Minibinder recognition of a probable molybdenum cofactor guanylyltransferase

The site on this Nitrospirota enzyme poses a problem of mixed chemistry. A binder must cover the nonpolar side chains of Leu176, Phe179, Phe189 and Leu193 while accommodating the charges of Glu165, Asp186 and Lys192 and the exposed backbone of nearby loops. Nothing here has been measured: the structures and all changes in binding are computed predictions.

Target sequence: MTGVLVAGGQSRRMGRDKRFLELGGQTLLQRTLSLLQSLFAEVLVALAEPVPQLTGRNYRVVTDLIPGCATLGGLYTGLASAGHPRIFAVGCDMPFLNPEAIQRLAGIDAQADVVMPKLATGLQPMHAVYSKACLPHLERMAKAKQLKVQALTEIPGLTVRLVSEKELLDVDPQLLSFFNINTPADLEFARKLLAGSGSERP

Starting binder: LYKHLKGLNPLDLFDVLLELGVELYRKFRKENPSLSVDEIMEMVKAELMKVRKEYERENGEPFSEQYFYIALRFVKHRMKKEEQ

This is the structural model for those sequences.
Amino acid sequence: MTGVLVAGGQSRRMGRDKRFLELGGQTLLQRTLSLLQSLFAEVLVALAEPVPQLTGRNYRVVTDLIPGCATLGGLYTGLASAGHPRIFAVGCDMPFLNPEAIQRLAGIDAQADVVMPKLATGLQPMHAVYSKACLPHLERMAKAKQLKVQALTEIPGLTVRLVSEKELLDVDPQLLSFFNINTPADLEFARKLLAGSGSERP
Amino acid sequence: LYKHLKGLNPLDLFDVLLELGVELYRKFRKENPSLSVDEIMEMVKAELMKVRKEYERENGEPFSEQYFYIALRFVKHRMKKEEQ
């Protein structure tokens, strides 16, 4: 399985490029990349545009094959460029990824074309497994401007495994893997959690 | 309680929900010794949702779904550990 960091999008809500915001002495991108490198022999970083800071050492940088399609374009590019039949795809805005939760998703259904968490907050398309069988559908969706990646779960020709919260709670009791940084308040919350809010008392 | 919700930032409300959730859990457990953790947590969730809705009404902005569900999961995890 190939690890794919989908890092093509930039959020301006934070006043700067979210990928390079720091948490615990690392950028959000570095945190995610280091985790993927610990789990997968092949790691790809999918970008909308080249980033001079990314040199391609111990991972491969790939640039969008289908421009103007946001996250879906990065997913397509990473999946198409992968050396293995399936990928684990993740964005850089989830600072508390759990190795055991990722390994659970990677191993829960080897025959699935899509392995995607379904939480109380919704589907998690940017913390999911995809097979190369998704490529024709991603290409068609891009042409039709249907950019919601989770729409893959409704395609009759794809084998879909939705993973419940209960199937993850034993390895990730607070489901912190799925916490997203979108705002300055979210970054502050992440720093609060990193300072040890989960180990002793409230 | 409601008089303290106006002007709280989202992180302050998170702390309020966490502490209140723990207190509500203990109260509902005492009143319902035989209910499961999940059954008590549904009662806690219902009460914390009232606090969330009042916060949103008084401050004119939605409270983060992420922070709300993380608070609930922190309450559940802490209370499961306490009951072991």
């Amino acid at each position: 399985m190939t690890g794919v960091l989908v890092a093509g999008g930039q959020s301006r809500r934070m006043g700067r490029d979210k990928r390079f915001l720091e948490l615990g002495g690392q950028t959000l991108l570095q945190r995610t990349l280091s985790l993927l490198q610990s789990l997968f022999a092949e790691v790809l970083v999918a970008l909308a545009e080249p980033v001079p800071q990314l040199t391609g050492r111990n991972y491969r940088v790939v640039t969008d094959l289908i421009p103007g399609c946001a996250t879906l374009g990065g997913l397509y590019t990473g999946l198409a460029s992968a050396g293995h039949p399936r990928i684990f795809a993740v964005g850089c805005d989830m600072p508390f990824l759990n190795p055991e939760a990722i390994q659970r998703l990677a191993g829960i259904d080897a025959q699935a074309d899509v392995v995607m968490p379904k939480l109380a907050t919704g589907l998690q398309p940017m913390h999911a497994v995809y097979s190369k069988a998704c490529l024709p559908h991603l290409e068609r969706m891009a042409k039709a401007k249907q950019l919601k990646v989770q729409a893959l779960t409704e395609i009759p020709g794809l084998t879909v495994r939705l993973v419940s919260e209960k199937e993850l709670l034993d390895v990730d009791p607070q489901l912190l893997s799925f916490f997203n940084i979108n705002t300055p308040a979210d970054l502050e919350f992440a720093r609060k959690l990193l300072a040890g809010s989960g180990s002793e008392r409230p | 309680l409601y008089k303290h919700l106006k002007g709280l930032n989202p992180l302050d409300l998170f702390d309020v929900l966490l502490e209140l959730g723990v207190e509500l859990y203990r109260k509902f457990r005492k009143e319902n010794p035989s209910l499961s953790v999940d059954e008590i947590m549904e009662m806690v969730k219902a009460e914390l949702m009232k606090v969330r809705k009042e916060y949103e009404r008084e401050n004119g902005e939605p409270f983060s779904e992420q922070y709300f569900y993380i608070a609930l999961r922190f309450v559940k995890h802490r209370m499961k550990k306490e009951e072991q």

The binder has 84 residues, so every residue numbered above 100 belongs to the target. Its first helix presents Leu11, Phe14 and Asp15, and its third presents a face running from Gln66 to His77. Each variant is compared with the parent sequence, the best design up to that point.

1. Ile70→Lys alters a third-helix residue that rests against the target's Leu176, Phe179 and Phe189. The variant is a far poorer predicted binder, with no reliable bound arrangement. Burying a charge among these nonpolar groups probably costs hydration that nothing repays.

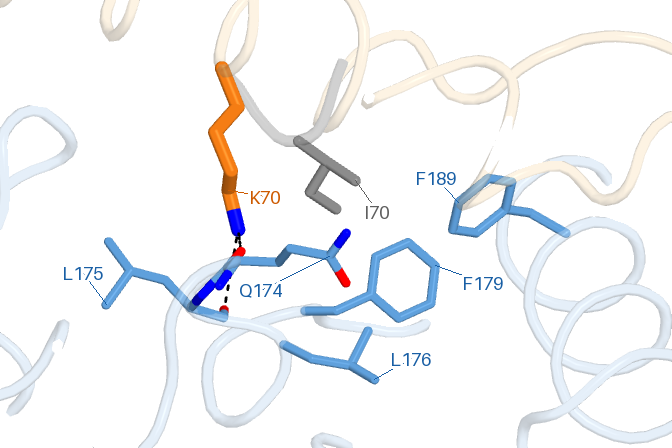
Ile70→Lys near Leu176, Phe179 and Phe189, with the old side chain gray, the new one orange and target residues blue. Only one of the repeated predictions is pictured each time, with dashes for its possible hydrogen bonds; the description keeps to bonds found in a majority of the models.

2. Glu65→Ile, Ile70→Val and Arg73→Tyr change residues that respectively graze Thr121, cover the nonpolar patch and form a salt bridge with Glu165. Predicted binding is far poorer, and the complex is uncertain. Valine may underfill the patch, but the mutations cannot be judged separately.

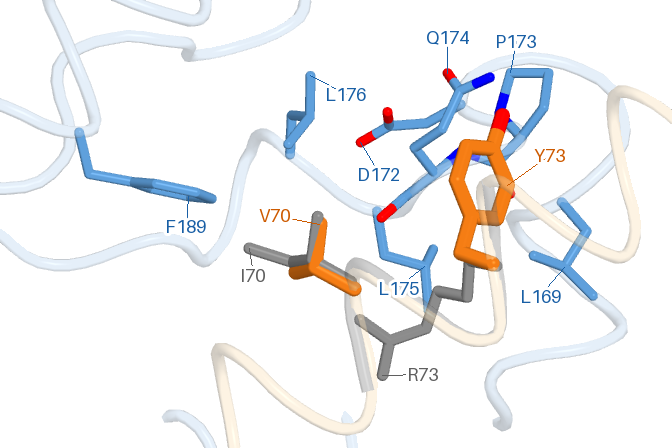
Ile70→Val and Arg73→Tyr, overlaid on the parent's pose, near Gln174, Leu175, Leu176 and Phe189.

3. Phe74→Tyr adds a hydroxyl to a ring lying against Gln174, Leu176 and Leu193. This is a better predicted binder and becomes the parent sequence. Tyrosine keeps Gln174 and Leu193 but leaves Leu176, while the binder's Leu11 gains Lys192. These shifts do not clearly explain the improvement.

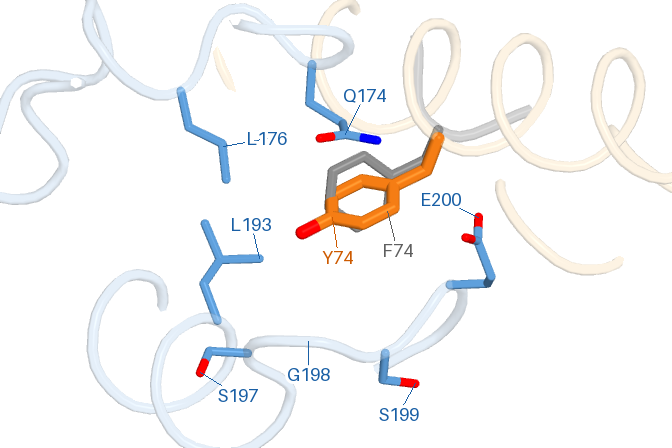
Phe74→Tyr beside Gln174, Leu176 and Leu193.

4. His77→Leu replaces a third-helix ring that sits against Pro173. The result is a poorer predicted binder. Leucine loses the proline and only brushes Gln174, suggesting that a flat ring fits this loop better than a branched chain.

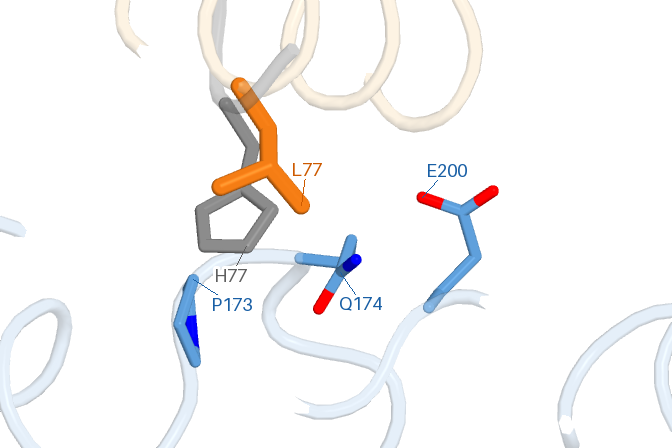
His77→Leu beside Pro173 and Gln174.

5. Tyr67→Trp, Arg73→Tyr and Arg78→Trp are made together. Tyr67 touches Phe179 and Phe189 and hydrogen-bonds to Ala185 and Asp186, Arg73 pairs with Glu165, and Arg78 grazes Arg201. A better predicted binder results, and all three mutations are carried forward. Trp67 lies against Ala185 and Phe189, still bonded to Asp186, and Tyr73 hydrogen-bonds to Glu165. Trp78 covers the target's tail from Gly198 to Pro202 and bonds to its backbone, while binder Asp15 gains a salt bridge with Arg201. Broader aromatic packing plausibly helps, though this variant cannot show which ring matters.

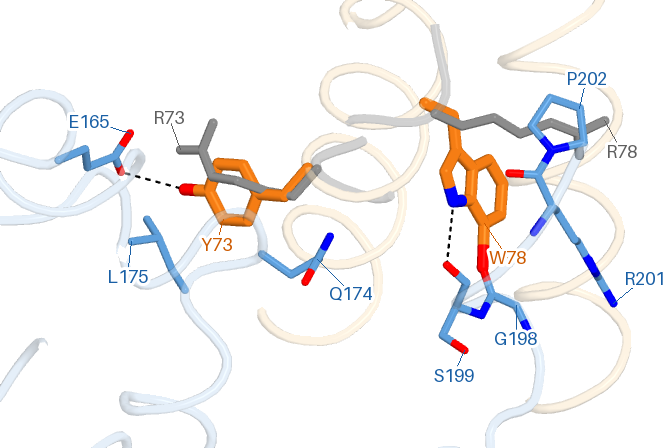
Arg73→Tyr and Arg78→Trp with Glu165, Gln174, Leu175 and the Gly198 to Pro202 region.

6. Val22→Ile, Gln66→Phe and Lys76→His affect a contact with Pro202, a residue that touches Phe179 and bonds to the Asn180 backbone, and a glancing contact with Leu169. The variant is a far poorer predicted binder and has no dependable placement. Phenylalanine cannot make glutamine's hydrogen bond, which is one possible cause.

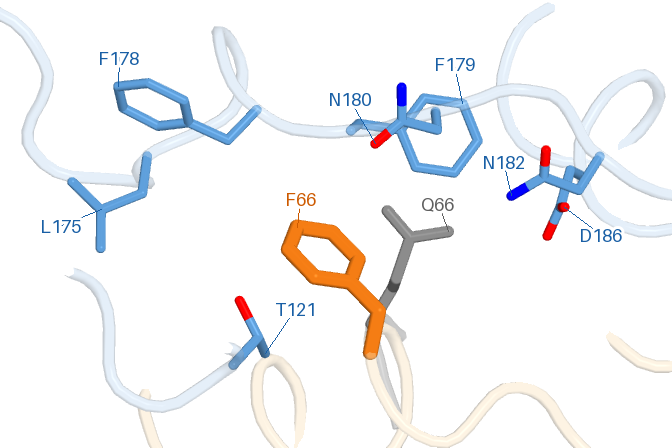
Gln66→Phe near Phe179 and Asn180.

7. Glu82→Arg reverses a charge near the binder's C-terminus that has no lasting target contact. Predicted binding is essentially unchanged, and the parent stays. Arginine reaches Pro202, but Asp15 and Trp78 lose their polar links to Arg201, perhaps an even exchange.

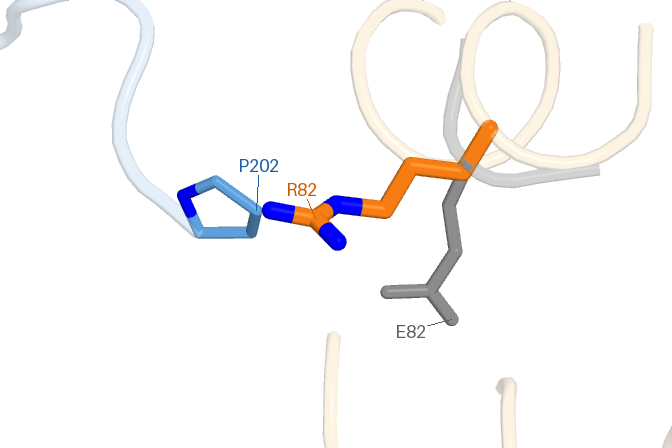
Glu82→Arg beside Pro202.

8. Glu65→Arg, Trp78→Phe and Glu82→Arg replace a residue grazing Thr121, the ring bonded to the target's tail and a free side chain. The variant is a comparable predicted binder and is not retained. Arg65 bonds to the Ala120 backbone, and Phe78 touches Arg201 and Pro202 without hydrogen bonds. Binder Leu18, Tyr74 and Lys81 gain tail contacts, so the tail seems to accept alternative arrangements.

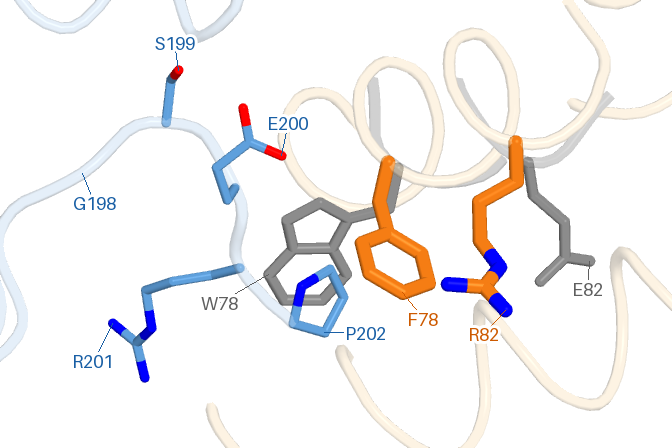
Trp78→Phe and Glu82→Arg near Glu200, Arg201 and Pro202.

9. Arg26→Gln, Trp67→Leu and Tyr74→Leu remove a faint contact with Pro202, the indole against Ala185, Asp186 and Phe189, and the ring against Gln174. This is a far poorer predicted binder, whose position is unresolved. The leucines offer neither broad faces nor hydrogen-bond donors, and either loss could contribute.

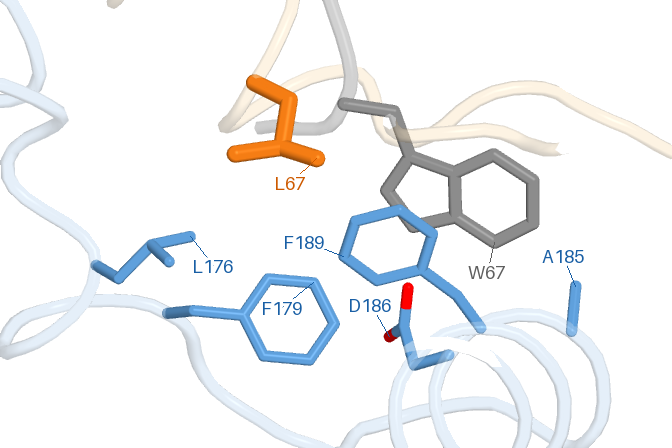
Trp67→Leu near Ala185, Asp186 and Phe189.

10. Tyr73→Arg, Tyr74→Phe and Trp78→Arg restore starting residues at positions touching Glu165, Gln174 and the tail, respectively. Predicted binding stays about level, and the parent is kept. Arg73 recovers its salt bridge and Phe74 touches Gln174 and Leu193, while Arg78 and Asp15 let go of the tail. Only Trp67 now distinguishes this variant from the starting binder, which points to that indole as a main source of the earlier gain.

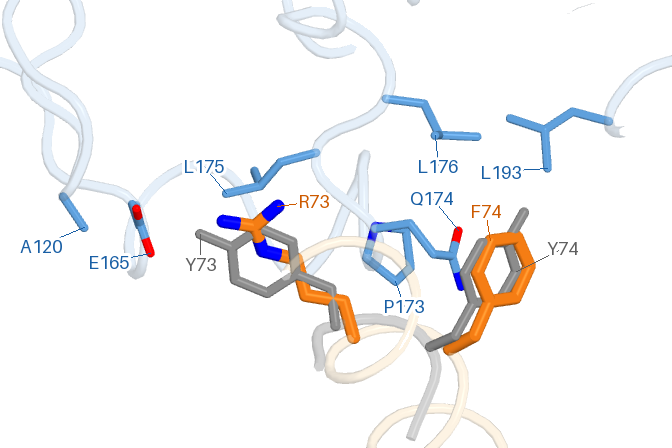
Tyr73→Arg and Tyr74→Phe near Glu165, Gln174, Leu175 and Leu193.

11. Asp15→Gln, Gln66→Tyr and Trp67→Ile change the partner of Lys192 and Arg201 and the residues bonded to Asn180 and Asp186. The variant is a far poorer predicted binder, with no trustworthy complex. Disturbing several polar links at once probably destabilizes the interface, though their shares are unknown.

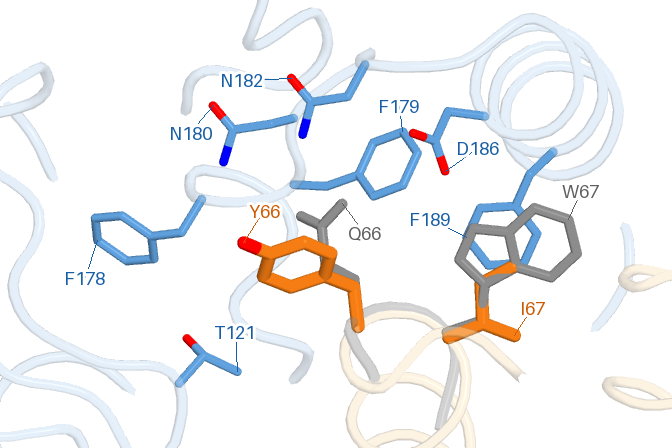
Gln66→Tyr and Trp67→Ile, overlaid on the parent's pose, near Phe179, Asn180, Asp186 and Phe189.

12. Leu11→Ala shortens a first-helix side chain touching Glu188, Phe189 and Lys192, while Arg26→Lys and Glu65→Val alter marginal contacts with Pro202 and Thr121. A far poorer predicted binder emerges. Ala11 only skims Lys192, Lys26 is free, Val65 remains marginal, and Asp15 loses Arg201. Lost leucine packing is the likeliest cause, although it is not isolated.

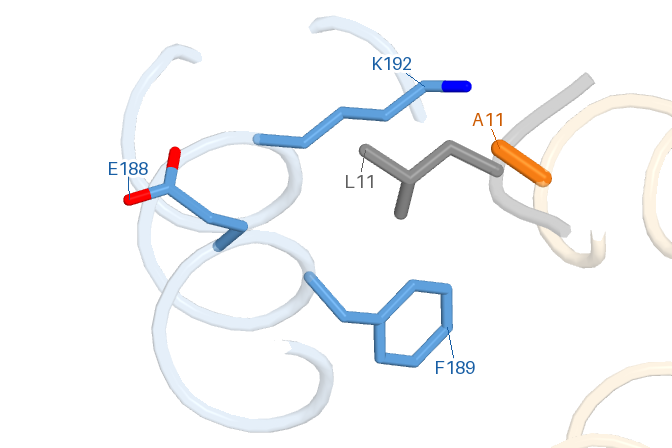
Leu11→Ala beside Glu188, Phe189 and Lys192.

13. Glu19→Ala removes a first-helix charge with no persistent target partner. Predicted binding hardly differs, and the parent stands. Alanine also makes no contact, and the salt bridge from Asp15 to Arg201 disappears, suggesting that this pairing is dispensable.

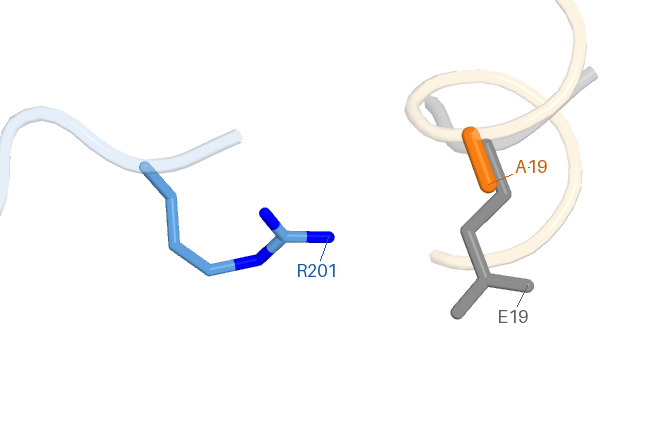
Glu19→Ala with the target's Arg201.

14. Phe14→Trp enlarges a first-helix ring touching Phe189, while Ser34→Asn, in a loop, and Glu82→Arg change residues with no regular contact. The variant is a better predicted binder and becomes the parent sequence. Trp14 spans Phe189, Lys192 and Leu193, Asn34 stays free, and Arg82 bonds to the Pro202 backbone. Binder Glu65 settles against Thr121, and Lys81 pairs with Glu200. Since Glu82→Arg alone was neutral, the wider indole is the likely contributor, though it is not tested alone.

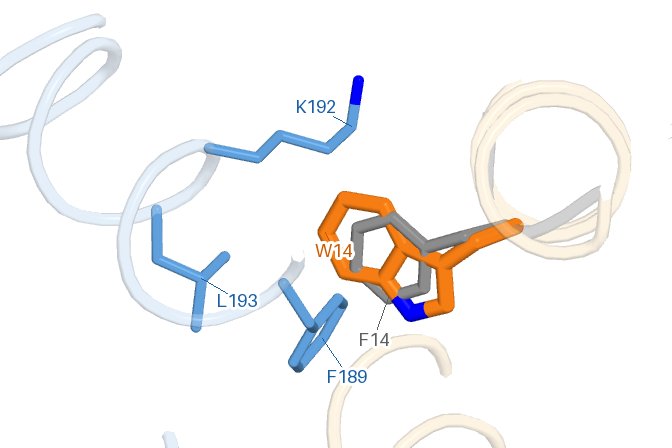
Phe14→Trp beside Phe189, Lys192 and Leu193.

15. Leu18→Arg, Gln66→Asn and Ile70→Val change a residue grazing Arg201, the partner of the Asn180 backbone and the center of the nonpolar contact. Predicted binding is far poorer. Asn66 loses Asn180 and Val70 loses Phe179, while binder Glu65, Tyr74 and Lys81 give up Thr121, Leu193 and Glu200. Arg18 and Tyr74 form new hydrogen bonds to the tail, which apparently cannot offset shortened side chains at the center.

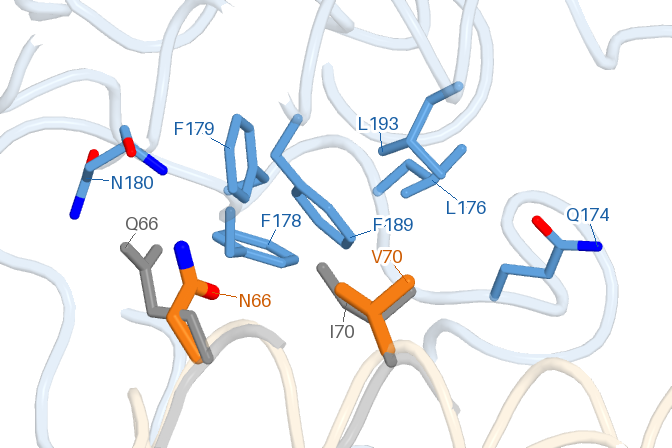
Gln66→Asn and Ile70→Val near Leu176, Phe179, Asn180 and Phe189.

16. Trp14→Phe, Gln66→Asn and Ile70→Met alter the ring spanning Phe189 to Leu193, the bond to Asn180 and the contact with Leu176, Phe179 and Phe189. This too is a far poorer predicted binder, without a credible bound position. Asparagine may again fall short, and flexible methionine may fit less snugly than isoleucine.

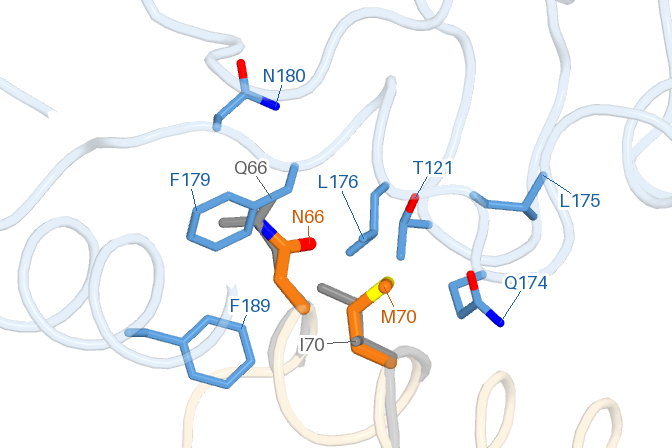
Ile70→Met and Gln66→Asn, overlaid on the parent's pose, near Leu176, Phe179, Asn180 and Phe189.

17. Tyr73→Glu, Tyr74→Ala and Lys81→Ser replace the partners of Glu165, of Gln174 and Leu193, and of Glu200. The variant is a far poorer predicted binder, and its docking is uncertain. Glu73 would face a like charge and alanine would leave a gap, so repulsion and lost packing are both plausible.

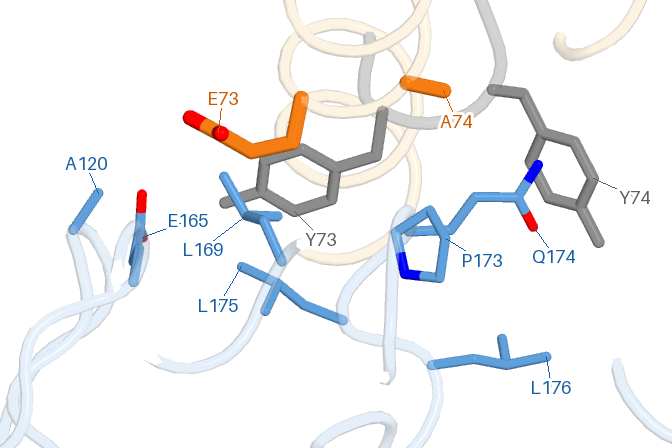
Tyr73→Glu and Tyr74→Ala near Glu165, Gln174 and Leu175.

18. Tyr69→His, Tyr74→Leu and Trp78→Asp replace rings lying against Ala120 and Thr121, Gln174 and Leu193, and Arg201 and Pro202. Predicted binding is far poorer. His69 and Asp78 make no sustained contact, Leu74 keeps only Gln174, and binder Glu65 and Lys81 lose their partners. As position 78 has tolerated a loss of contact before, positions 69 and 74 are the stronger suspects.

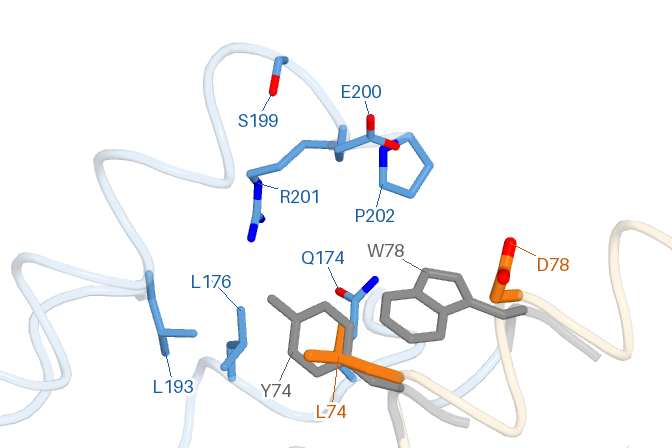
Tyr74→Leu and Trp78→Asp near Gln174, Leu193, Arg201 and Pro202.

The best design overall is variant 14, a far better predicted binder than the start, with a confidently modelled interface. It carries Phe14→Trp, Ser34→Asn, Tyr67→Trp, Arg73→Tyr, Phe74→Tyr, Arg78→Trp and Glu82→Arg.

Final binder: LYKHLKGLNPLDLWDVLLELGVELYRKFRKENPNLSVDEIMEMVKAELMKVRKEYERENGEPFSEQWFYIALYYVKHWMKKREQ

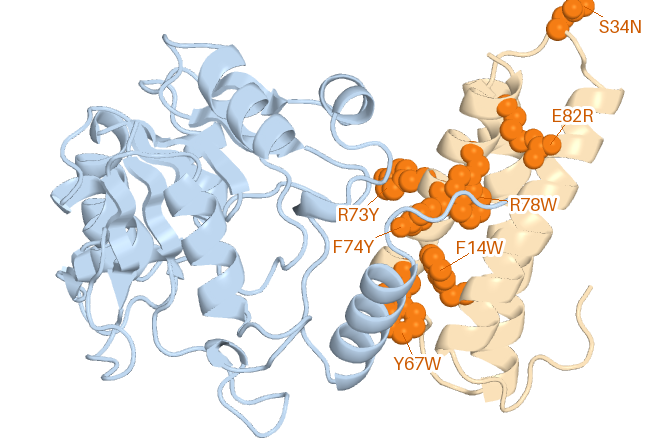
The final complex, with the target pale blue, the binder pale orange and side chains that differ from the start shown as orange spheres.

The predictions favor close nonpolar packing around the target's Phe189, supplied by binder Ile70, Leu11 and tryptophans at 14 and 67. Around this center they favor Gln66 reaching the Asn180 backbone, Trp67 bonding to Asp186, Asp15 facing Lys192, and tyrosine or arginine at 73 as a donor to Glu165. The neighboring loops suit rings: Tyr69 against Ala120 and Thr121, tyrosine or phenylalanine at 74 against Gln174, and His77 against Pro173. Contacts from positions 78 and 82 to the target's tail appear more negotiable.

The predictions disfavor lysine at 70 and leucine at 77, the only losses traced to single mutations. On the weaker evidence of combined mutations, they also argue against shortening 11 or 70, replacing Gln66, putting small or aliphatic side chains at 67 or 74, and placing an acid opposite Glu165.